Designing a minibinder for a DUF1854 domain-containing protein

This site asks a binder to cover an aromatic ring and several aliphatic side chains while accommodating the charged aspartate and arginines beside them. Nonpolar surface generally gains from burial, whereas a charged group pays for losing its water unless it finds a partner. The target is a DUF1854 domain-containing protein from a Gammaproteobacteria bacterium, and the binder has 64 residues. All structures and binding outcomes here are computer predictions, not measurements.

Target sequence: MTAANEDEANPAALAANAEPSSLHVFRAPPWQTRLTVDGVVSFLVARPVRAAPLTDPDRYISFLDARNEEICMVNDLAELDDESREVVEADLAAHYLTATILSIDSARNEFGTSYWDVQTDRGSRDFVVQNAAENARWLGPNRLLLLDVDGNRFEVPAIDRLDKRSIGLLRRVL

Starting binder: SLNGPVTPAQKEIFQLQKDFRLKQKGLDPDMSDKDFVKYIIKYMKENQPEFTEKDELMYKRFVQ

Predicted starting complex, target first:
């Protein structure tokens, strides 16, 4: 409940408690994901996001409207029909695609929080990592995954192939 | 790669990870490389779904 005038039949209120079986998620046109509830209400923009991206990435999927407000949430993607699930999985994969760190421009640590400026295969990024014990994850002896405070993923696939300056910065922060 | 001797850069990164993990887990900072590799392979197989057979083979190179 936001304001008294919003108690009227707004689209989000009609969708908030929809059963997952009544949801149809689809693309029309191919670059735009939409959501329909059982023929009752339709949303021109429905952007799936993970509500628990660091702890439970495959559960609790929220759908955001054009204003980034929650339309509804499903507890498990398996509850959606096959066509809807495929669209949602593709949109989530595109949104949470891991960026590959190519070099580190700066990195510093202040009281357990680290601040990173990097070049990636998806362009320049700056981000914040808290709780390095949990969010600086070694995927192997030469592979490092950094998870930022928003759940974005940044991977160094071969640390030994980074330039010496980047390795030095990484060494000082970890 | 998996072929040839461990390079100095690879050894430096291995020691960085070892130091990080020993501190993270409160383990003996003087743990041998052999004991660490045995520990970390078991840990990674149990806790890291993205851990691969190639990663395991690479860890084993540090103690051959």
């Amino acid at each position: 409940m936001t304001a008294a005038n919003e108690d009227e039949a707004n689209p989000a209120a009609l969708a908030a408690n929809a059963e997952p079986s009544s949801l149809h998620v689809f693309r029309a046109p191919p670059w735009q994901t939409r959501l329909t509830v059982d023929g009752v209400v339709s949303f021109l923009v429905a952007r799936p996001v993970r509500a628990a991206p660091l702890t439970d990435p495959d559960r609790y999927i929220s759908f955001l409207d054009a204003r980034n407000e929650e339309i509804c949430m499903v507890n498990d993607l398996a509850e959606l029909d096959d066509e809807s699930r495929e669209v949602v999985e593709a949109d989530l994969a595109a949104h949470y695609l891991t960026a590959t760190i190519l070099s580190i421009d700066s990195a510093r640590n202040e009281f357990g929080t680290s601040y990173w400026d990097v070049q990636t295969d998806r362009g320049s990024r700056d981000f914040v990592v808290q709780n390095a014990a949990e969010n600086a994850r070694w995927l192997g002896p030469n592979r490092l995954l950094l998870l930022d405070v928003d759940g974005n993923r940044f991977e160094v696939p071969a640390i030994d192939r980074l330039d010496k300056r980047s390795i030095g910065l990484l060494r000082r922060v970890l | 790669s998996l072929n040839g001797p461990v390079t100095p850069a690879q050894k430096e990164i291995f020691q960085l990870q070892k130091d990080f993990r020993l501190k993270q887990k409160g383990l003996d900072p003087d743990m041998s490389d052999k004991d660490f590799v045995k520990y970390i392979i078991k840990y990674m197989k149990e806790n890291q779904p993205e851990f691969t057979e190639k990663d395991e083979l690479m860890y084993k190179r540090f103690v051959q």

At the start, the binder's helix 1 runs along the site. Its Q10 and I13 meet target D160, while L16, Q17, F20 and R21 gather around target W138. Helix 2 and the following loop touch target L139, and helix 3 rests on target P141. Each variant is built on the best design so far, called the template, and compared with it. Mutations are always in the binder.

1. How does I13V+E50Q compare with the starting template? It is predicted to bind far better. In helix 1, the smaller V13 keeps isoleucine's contacts with target I159 and D160. In the loop, Q50 gives up a salt bridge to target R153 and only grazes L139 and R143. Binder A9, E12 and F20 gain contacts with target D160, I167 and A132, respectively, although Q17, R21 and D55 lose some. Helix 1 may be settling differently, but neither mutation can take the credit alone. Both enter the template.

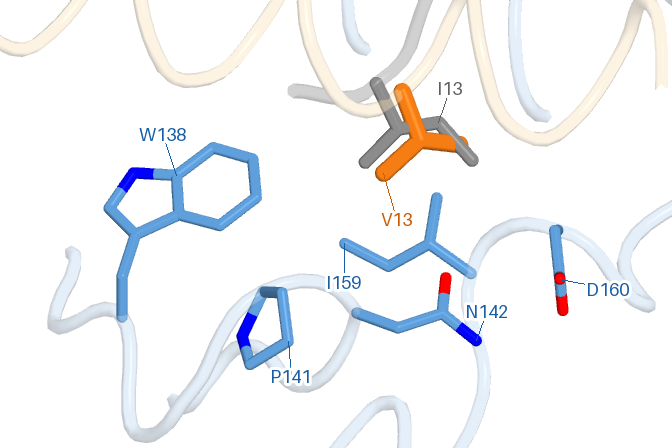
I13V near target I159 and D160, with the old side chain gray, the new one orange and target residues blue. Throughout, dashed lines are the polar contacts of just the one model drawn; a bond that most other predictions lack is treated as absent in the text.

2. Does E12A+M58Y push affinity up or down? Up, by prediction. A12 in helix 1 loses glutamate's salt bridge to target R171 and most of its contact with I167. In helix 3, Y58 replaces methionine against target P141, and binder K23 gains a hydrogen bond to the backbone of target L174. Aromatic rings often pack well on proline, which may offset the lost bridge. Both mutations are carried forward.

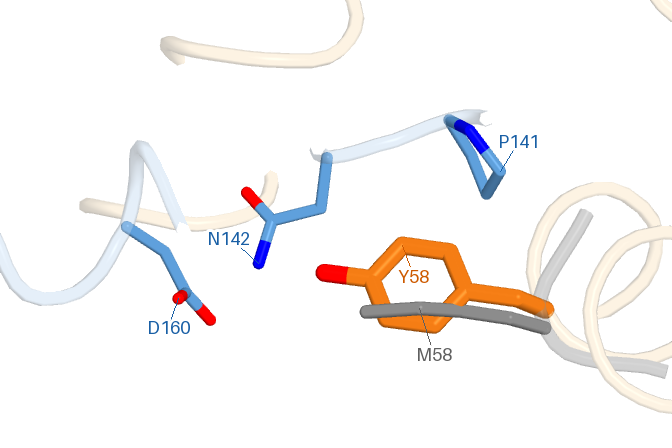
M58Y beside target P141 and N142.

3. Is A12Q+Q17L worth pursuing? No, its predicted binding is far worse. In the template's helix 1, A12 barely reaches target I167 and R171, while Q17 lies against target W138. Leucine might seem a natural partner for tryptophan, but the variant has no reliable bound arrangement to explain the loss. The template stays.

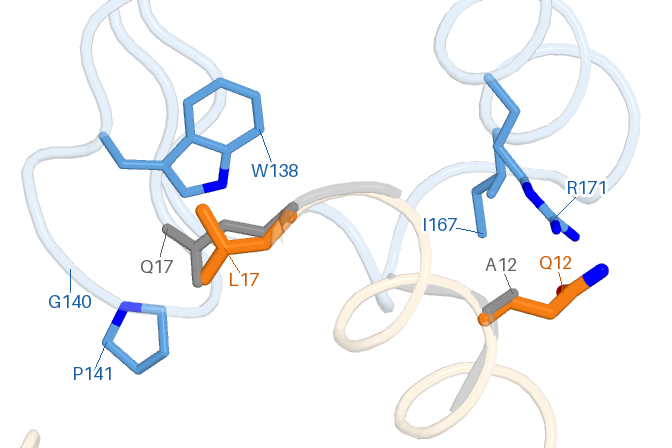
Q17L and A12Q with target W138, I167 and R171.

4. What does Q10Y+Q17V do to the bound state? It greatly destabilises the modelled complex. Tyrosine replaces the helix 1 glutamine that hydrogen-bonds to target D160, and valine puts a short, branched side chain where Q17 meets target W138. Either could hurt, but the binder's placement is too uncertain to say.

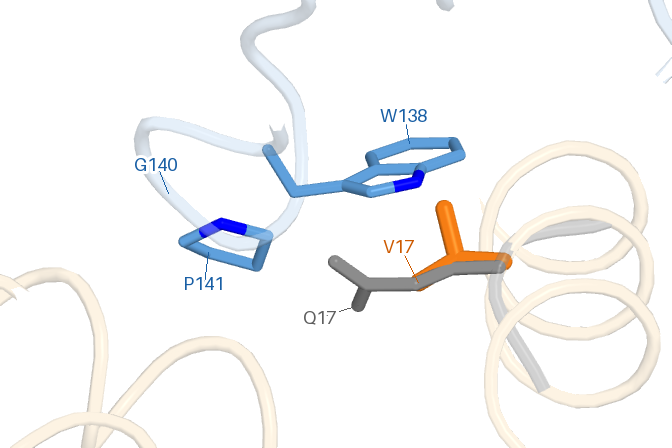
Q17V overlaid on the template's pose, near target W138 and P141.

5. Does Q15F+L16M hold the target more firmly? No, much less firmly in the prediction. Binder Q15 only brushes target R171, whereas its helix 1 neighbour L16 nestles among target W138, L170 and R171. Methionine remains nonpolar but is more flexible and may fill that space less well. With no dependable pose, the added phenylalanine is also a suspect.

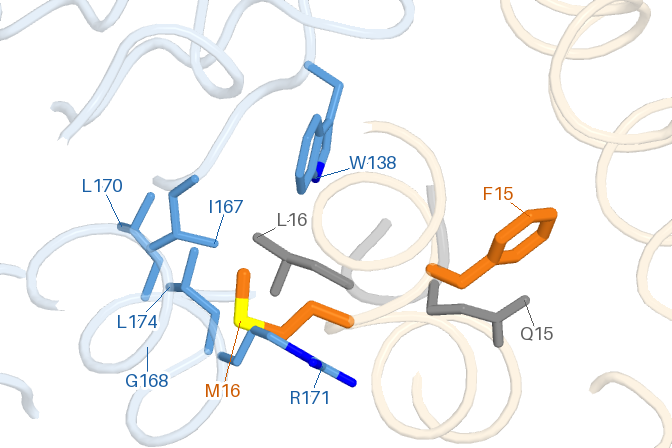
L16M and Q15F overlaid on the template's pose, near target W138, L170 and R171.

6. How does Q10K+A12Y+Q48I measure up to the template? It is expected to bind far worse. Lysine could in principle pair with target D160, and isoleucine in the loop could suit target L139, both contacted by the original glutamines. Tyrosine adds bulk near target I167 and R171. No convincing complex emerges, so these plausible pairings remain unconfirmed.

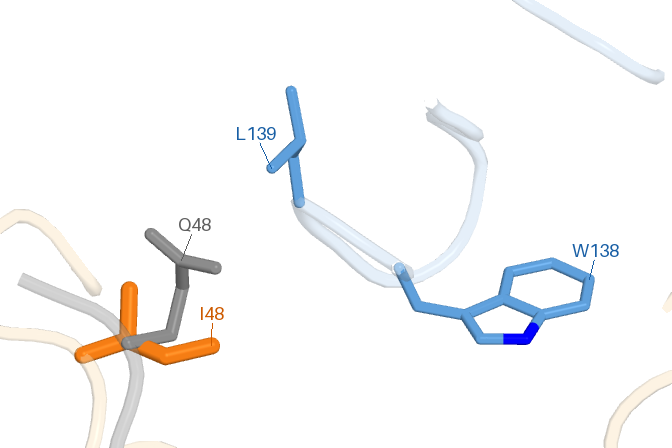
Q48I overlaid on the template's pose, beside target W138 and L139.

7. Which way does L16R+Q48E move affinity? Sharply down, as computed. Two uncharged binder residues become charged, one facing target W138, L170 and R171, the other target L139. Partly burying charges, especially one arginine beside another, is probably costly, though there is no trustworthy pose to check.

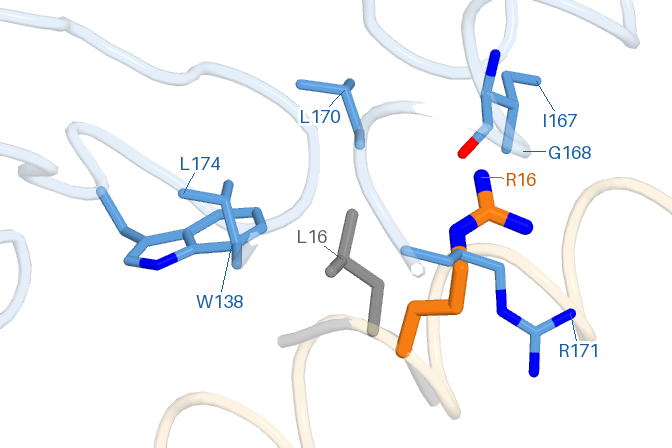
L16R overlaid on the template's pose, among target W138, L170 and R171.

8. Is L16M+Q17K+F20I a useful direction? No, it is modelled to bind far worse. All three helix 1 residues touch target W138 in the template, and F20 also reaches target A132, A136 and L174. Isoleucine probably cannot cover the same area as the ring, but the binder cannot be placed with confidence and the three effects are inseparable.

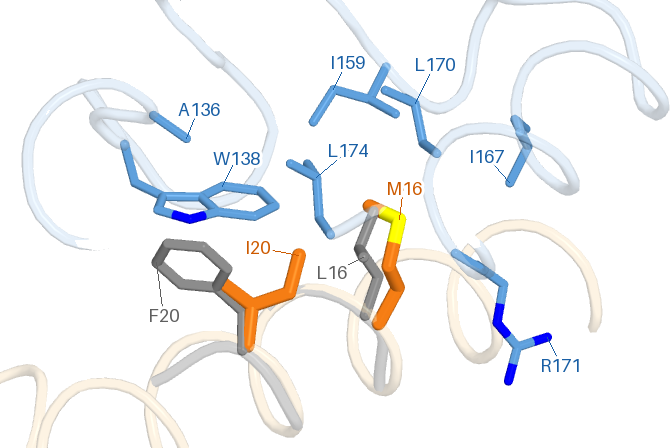
F20I and L16M overlaid on the template's pose, near target A136, W138 and L174.

9. How does Q17K+K23E affect the complex? Its predicted stability falls steeply. The variant puts a charge where Q17 meets target W138 and removes the lysine that hydrogen-bonds to target L174's backbone. L174 ends the chain shown, so its carboxylate might repel glutamate. The bound geometry is unresolved, leaving this a guess.

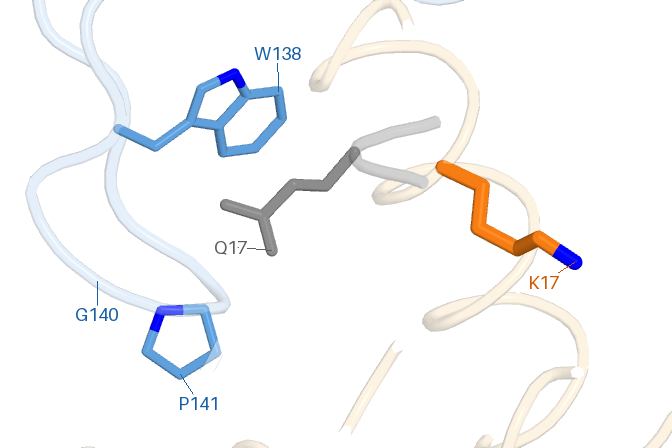
Q17K overlaid on the template's pose, near target W138 and G140.

10. Does V13K+Y59D tighten the hold on the target? No, the computed hold is much weaker. Binder V13 sits against target I159 and D160, and Y59 in helix 3 against target P141. Exchanging both for charged residues plausibly sacrifices nonpolar packing at separate parts of the site. No credible pose remains.

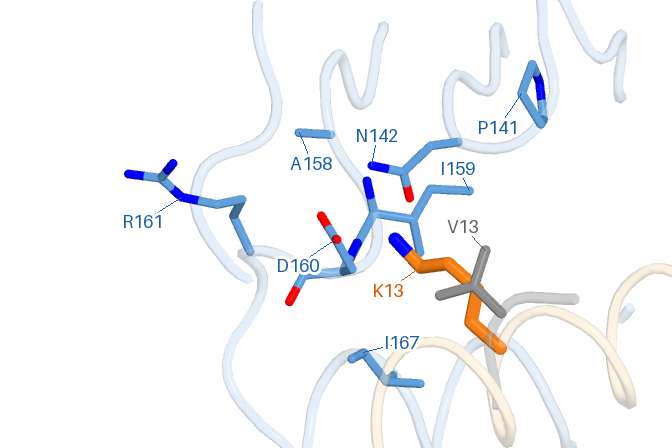
V13K overlaid on the template's pose, near target I159 and D160.

11. How does A9R+Q10E fare against the template? Predicted binding is far worse. Early in helix 1, R9 keeps alanine's contact with target D160, adds a hydrogen bond to its backbone and reaches I167. However, E10 replaces a hydrogen bond to D160 with a nearby like charge. That repulsion may outweigh what arginine adds.

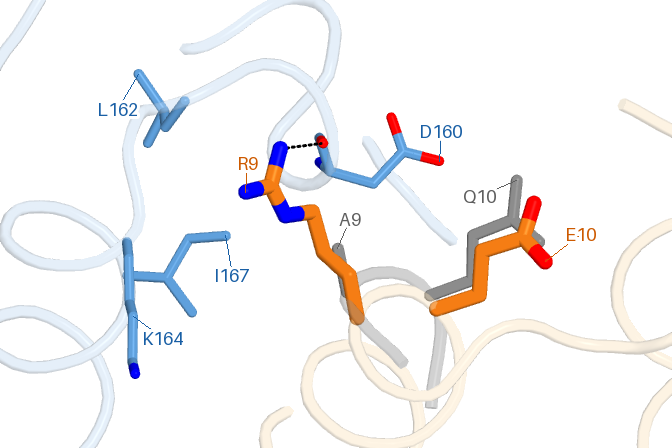
A9R and Q10E with target D160 and I167.

12. Does F20Y+M44W raise or lower affinity? It lowers the expected affinity greatly. Y20 retains packing on target W138 and L174 but trades packing on A132 and A136 for hydrogen bonds to their backbones. In helix 2, W44 lies against target W138, L139 and G140, which methionine scarcely reached. Binder L16 gains a contact, while K23 loses its hydrogen bond and Q48 leaves target L139. The new contacts may come at the price of burying a hydroxyl or crowding the interface.

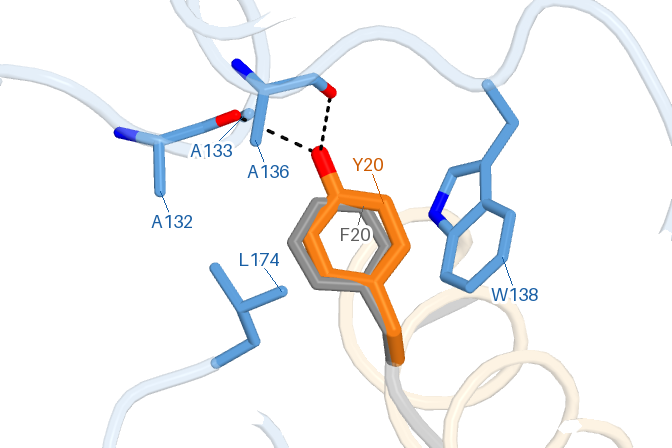
F20Y among target A132, A136, W138 and L174.

13. Does Q10V+Q50E merit keeping? No, it is predicted to bind far worse. V10 still touches target D160 but cannot hydrogen-bond to it, and binder A9 loses contact there. In the loop, E50 turns glutamine's hydrogen bond to target R143 into a salt bridge. An exposed salt bridge may be worth too little to cover the losses around D160.

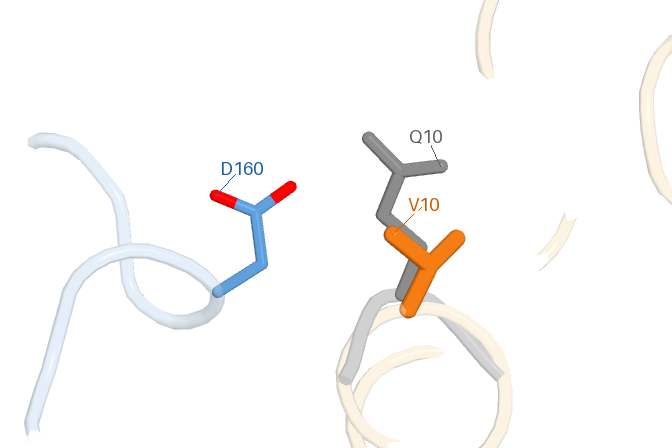
Q10V beside target D160.

14. What is the impact of Q15K+L16Y+Y59I on the bound state? It is strongly destabilised in the model. Lysine introduces positive charge near target R171, tyrosine enlarges the side chain facing target W138 and L170, and isoleucine removes a ring from target P141. Each is a possible cause, and no reliable pose distinguishes them.

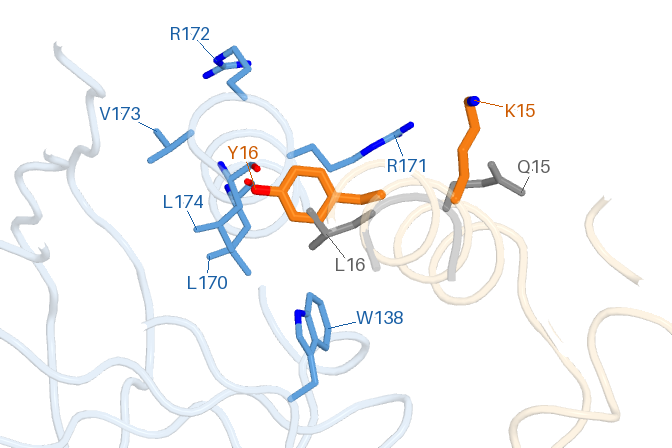
L16Y and Q15K overlaid on the template's pose, near target W138, L170 and R171.

15. Does A9V+A12E+R21Y leave the target more firmly bound? Yes, more firmly by prediction. Along helix 1, V9 keeps the contact with target D160, and E12 restores packing on I167 and the salt bridge to R171. Y21 rests against target W138, which arginine hardly touched. Binder L16 and M44 gain contacts with target L174 and W138, respectively, while Q10 and Q24 lose hydrogen bonds and Q48 leaves L139. Charge pairing and fuller cover of the tryptophan may together explain the gain. All three mutations join the template.

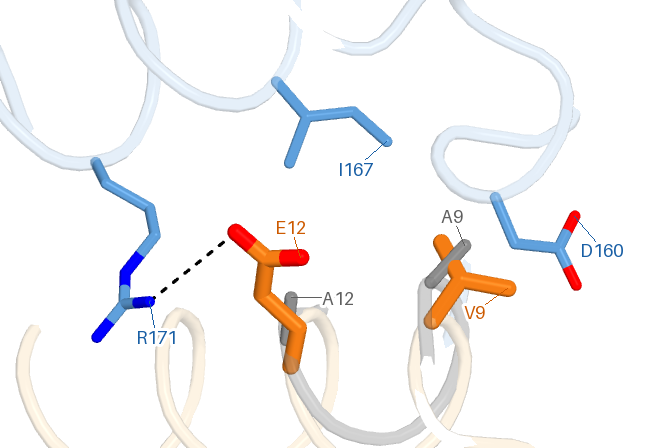
A12E and A9V with target D160, I167 and R171.

16. How does Q17F+Q24L compare with this template? It is computed to bind far worse. In helix 1, F17 and L24 keep the glutamines' partners, target W138 and A133. Yet binder F20 loses target A132, and M44 loses W138. The more hydrophobic side chains may be disturbing their neighbours' fit.

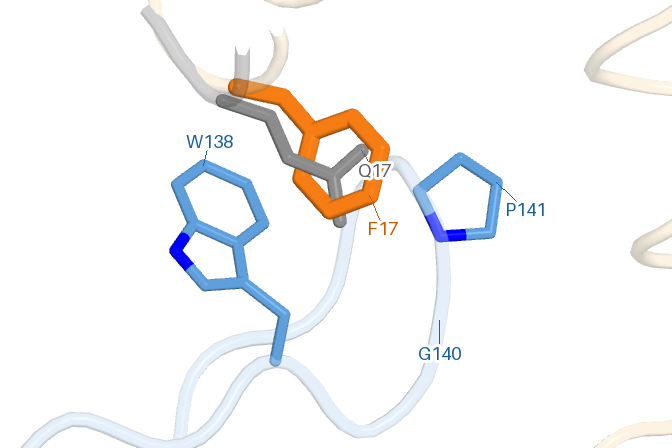
Q17F near target W138, G140 and P141.

17. Does Q17L+Y59W send affinity up or down? Far down, in the prediction. L17 keeps target W138 and also reaches P141, while W59 takes over tyrosine's contact with that proline. Binder L16 loses target L174, and M44 again loses W138. A small shift in packing could be responsible, though these contacts hardly explain so large a drop.

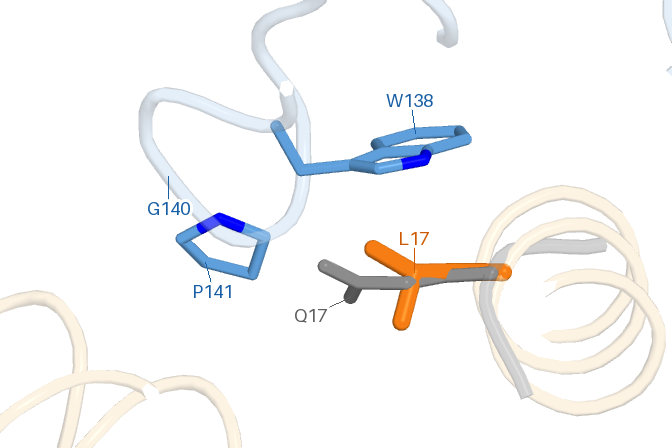
Q17L near target W138 and P141.

The best design is variant 15, predicted to bind far better than the start and with a confidently modelled interface. It carries A9V+I13V+R21Y+E50Q+M58Y, with the original E12 restored.

Final binder: SLNGPVTPVQKEVFQLQKDFYLKQKGLDPDMSDKDFVKYIIKYMKENQPQFTEKDELYYKRFVQ

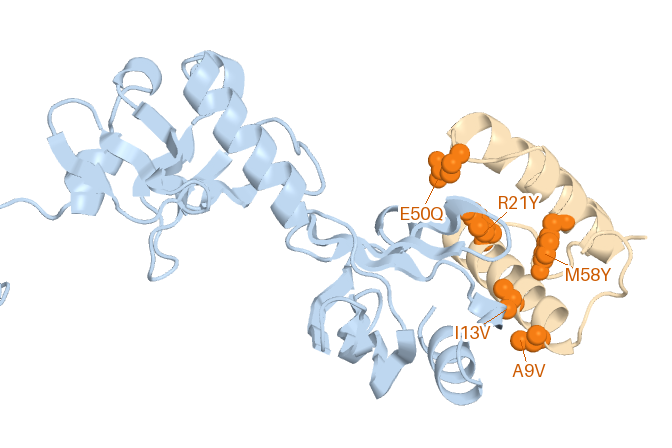
The final complex, with the target pale blue, the binder pale orange and side chains that differ from the start as orange spheres.

The predictions favor a binder that surrounds target W138 with L16, Q17, F20, Y21 and M44. Leucine at 16 and phenylalanine at 20 also cover the neighbouring nonpolar surface, and uncharged, polar glutamine is preferred at 17. Every variant altering one of these three fares far worse, although always alongside another mutation. The favored design also has compact valines at 9 and 13 near target D160, tyrosines at 58 and 59 on target P141, and neutral Q50 by target L139. Glutamate at 12 complements target R171, but is absent from one improved design. Q10 is worth retaining, since every variant replacing it does poorly, even though its hydrogen bond is eventually lost.

The predictions argue against placing an acid beside target D160, putting charges into the nonpolar contacts, or assuming that extra bulk or another hydrogen bond will help. Because no mutation is tested alone, these preferences are best supported as combinations.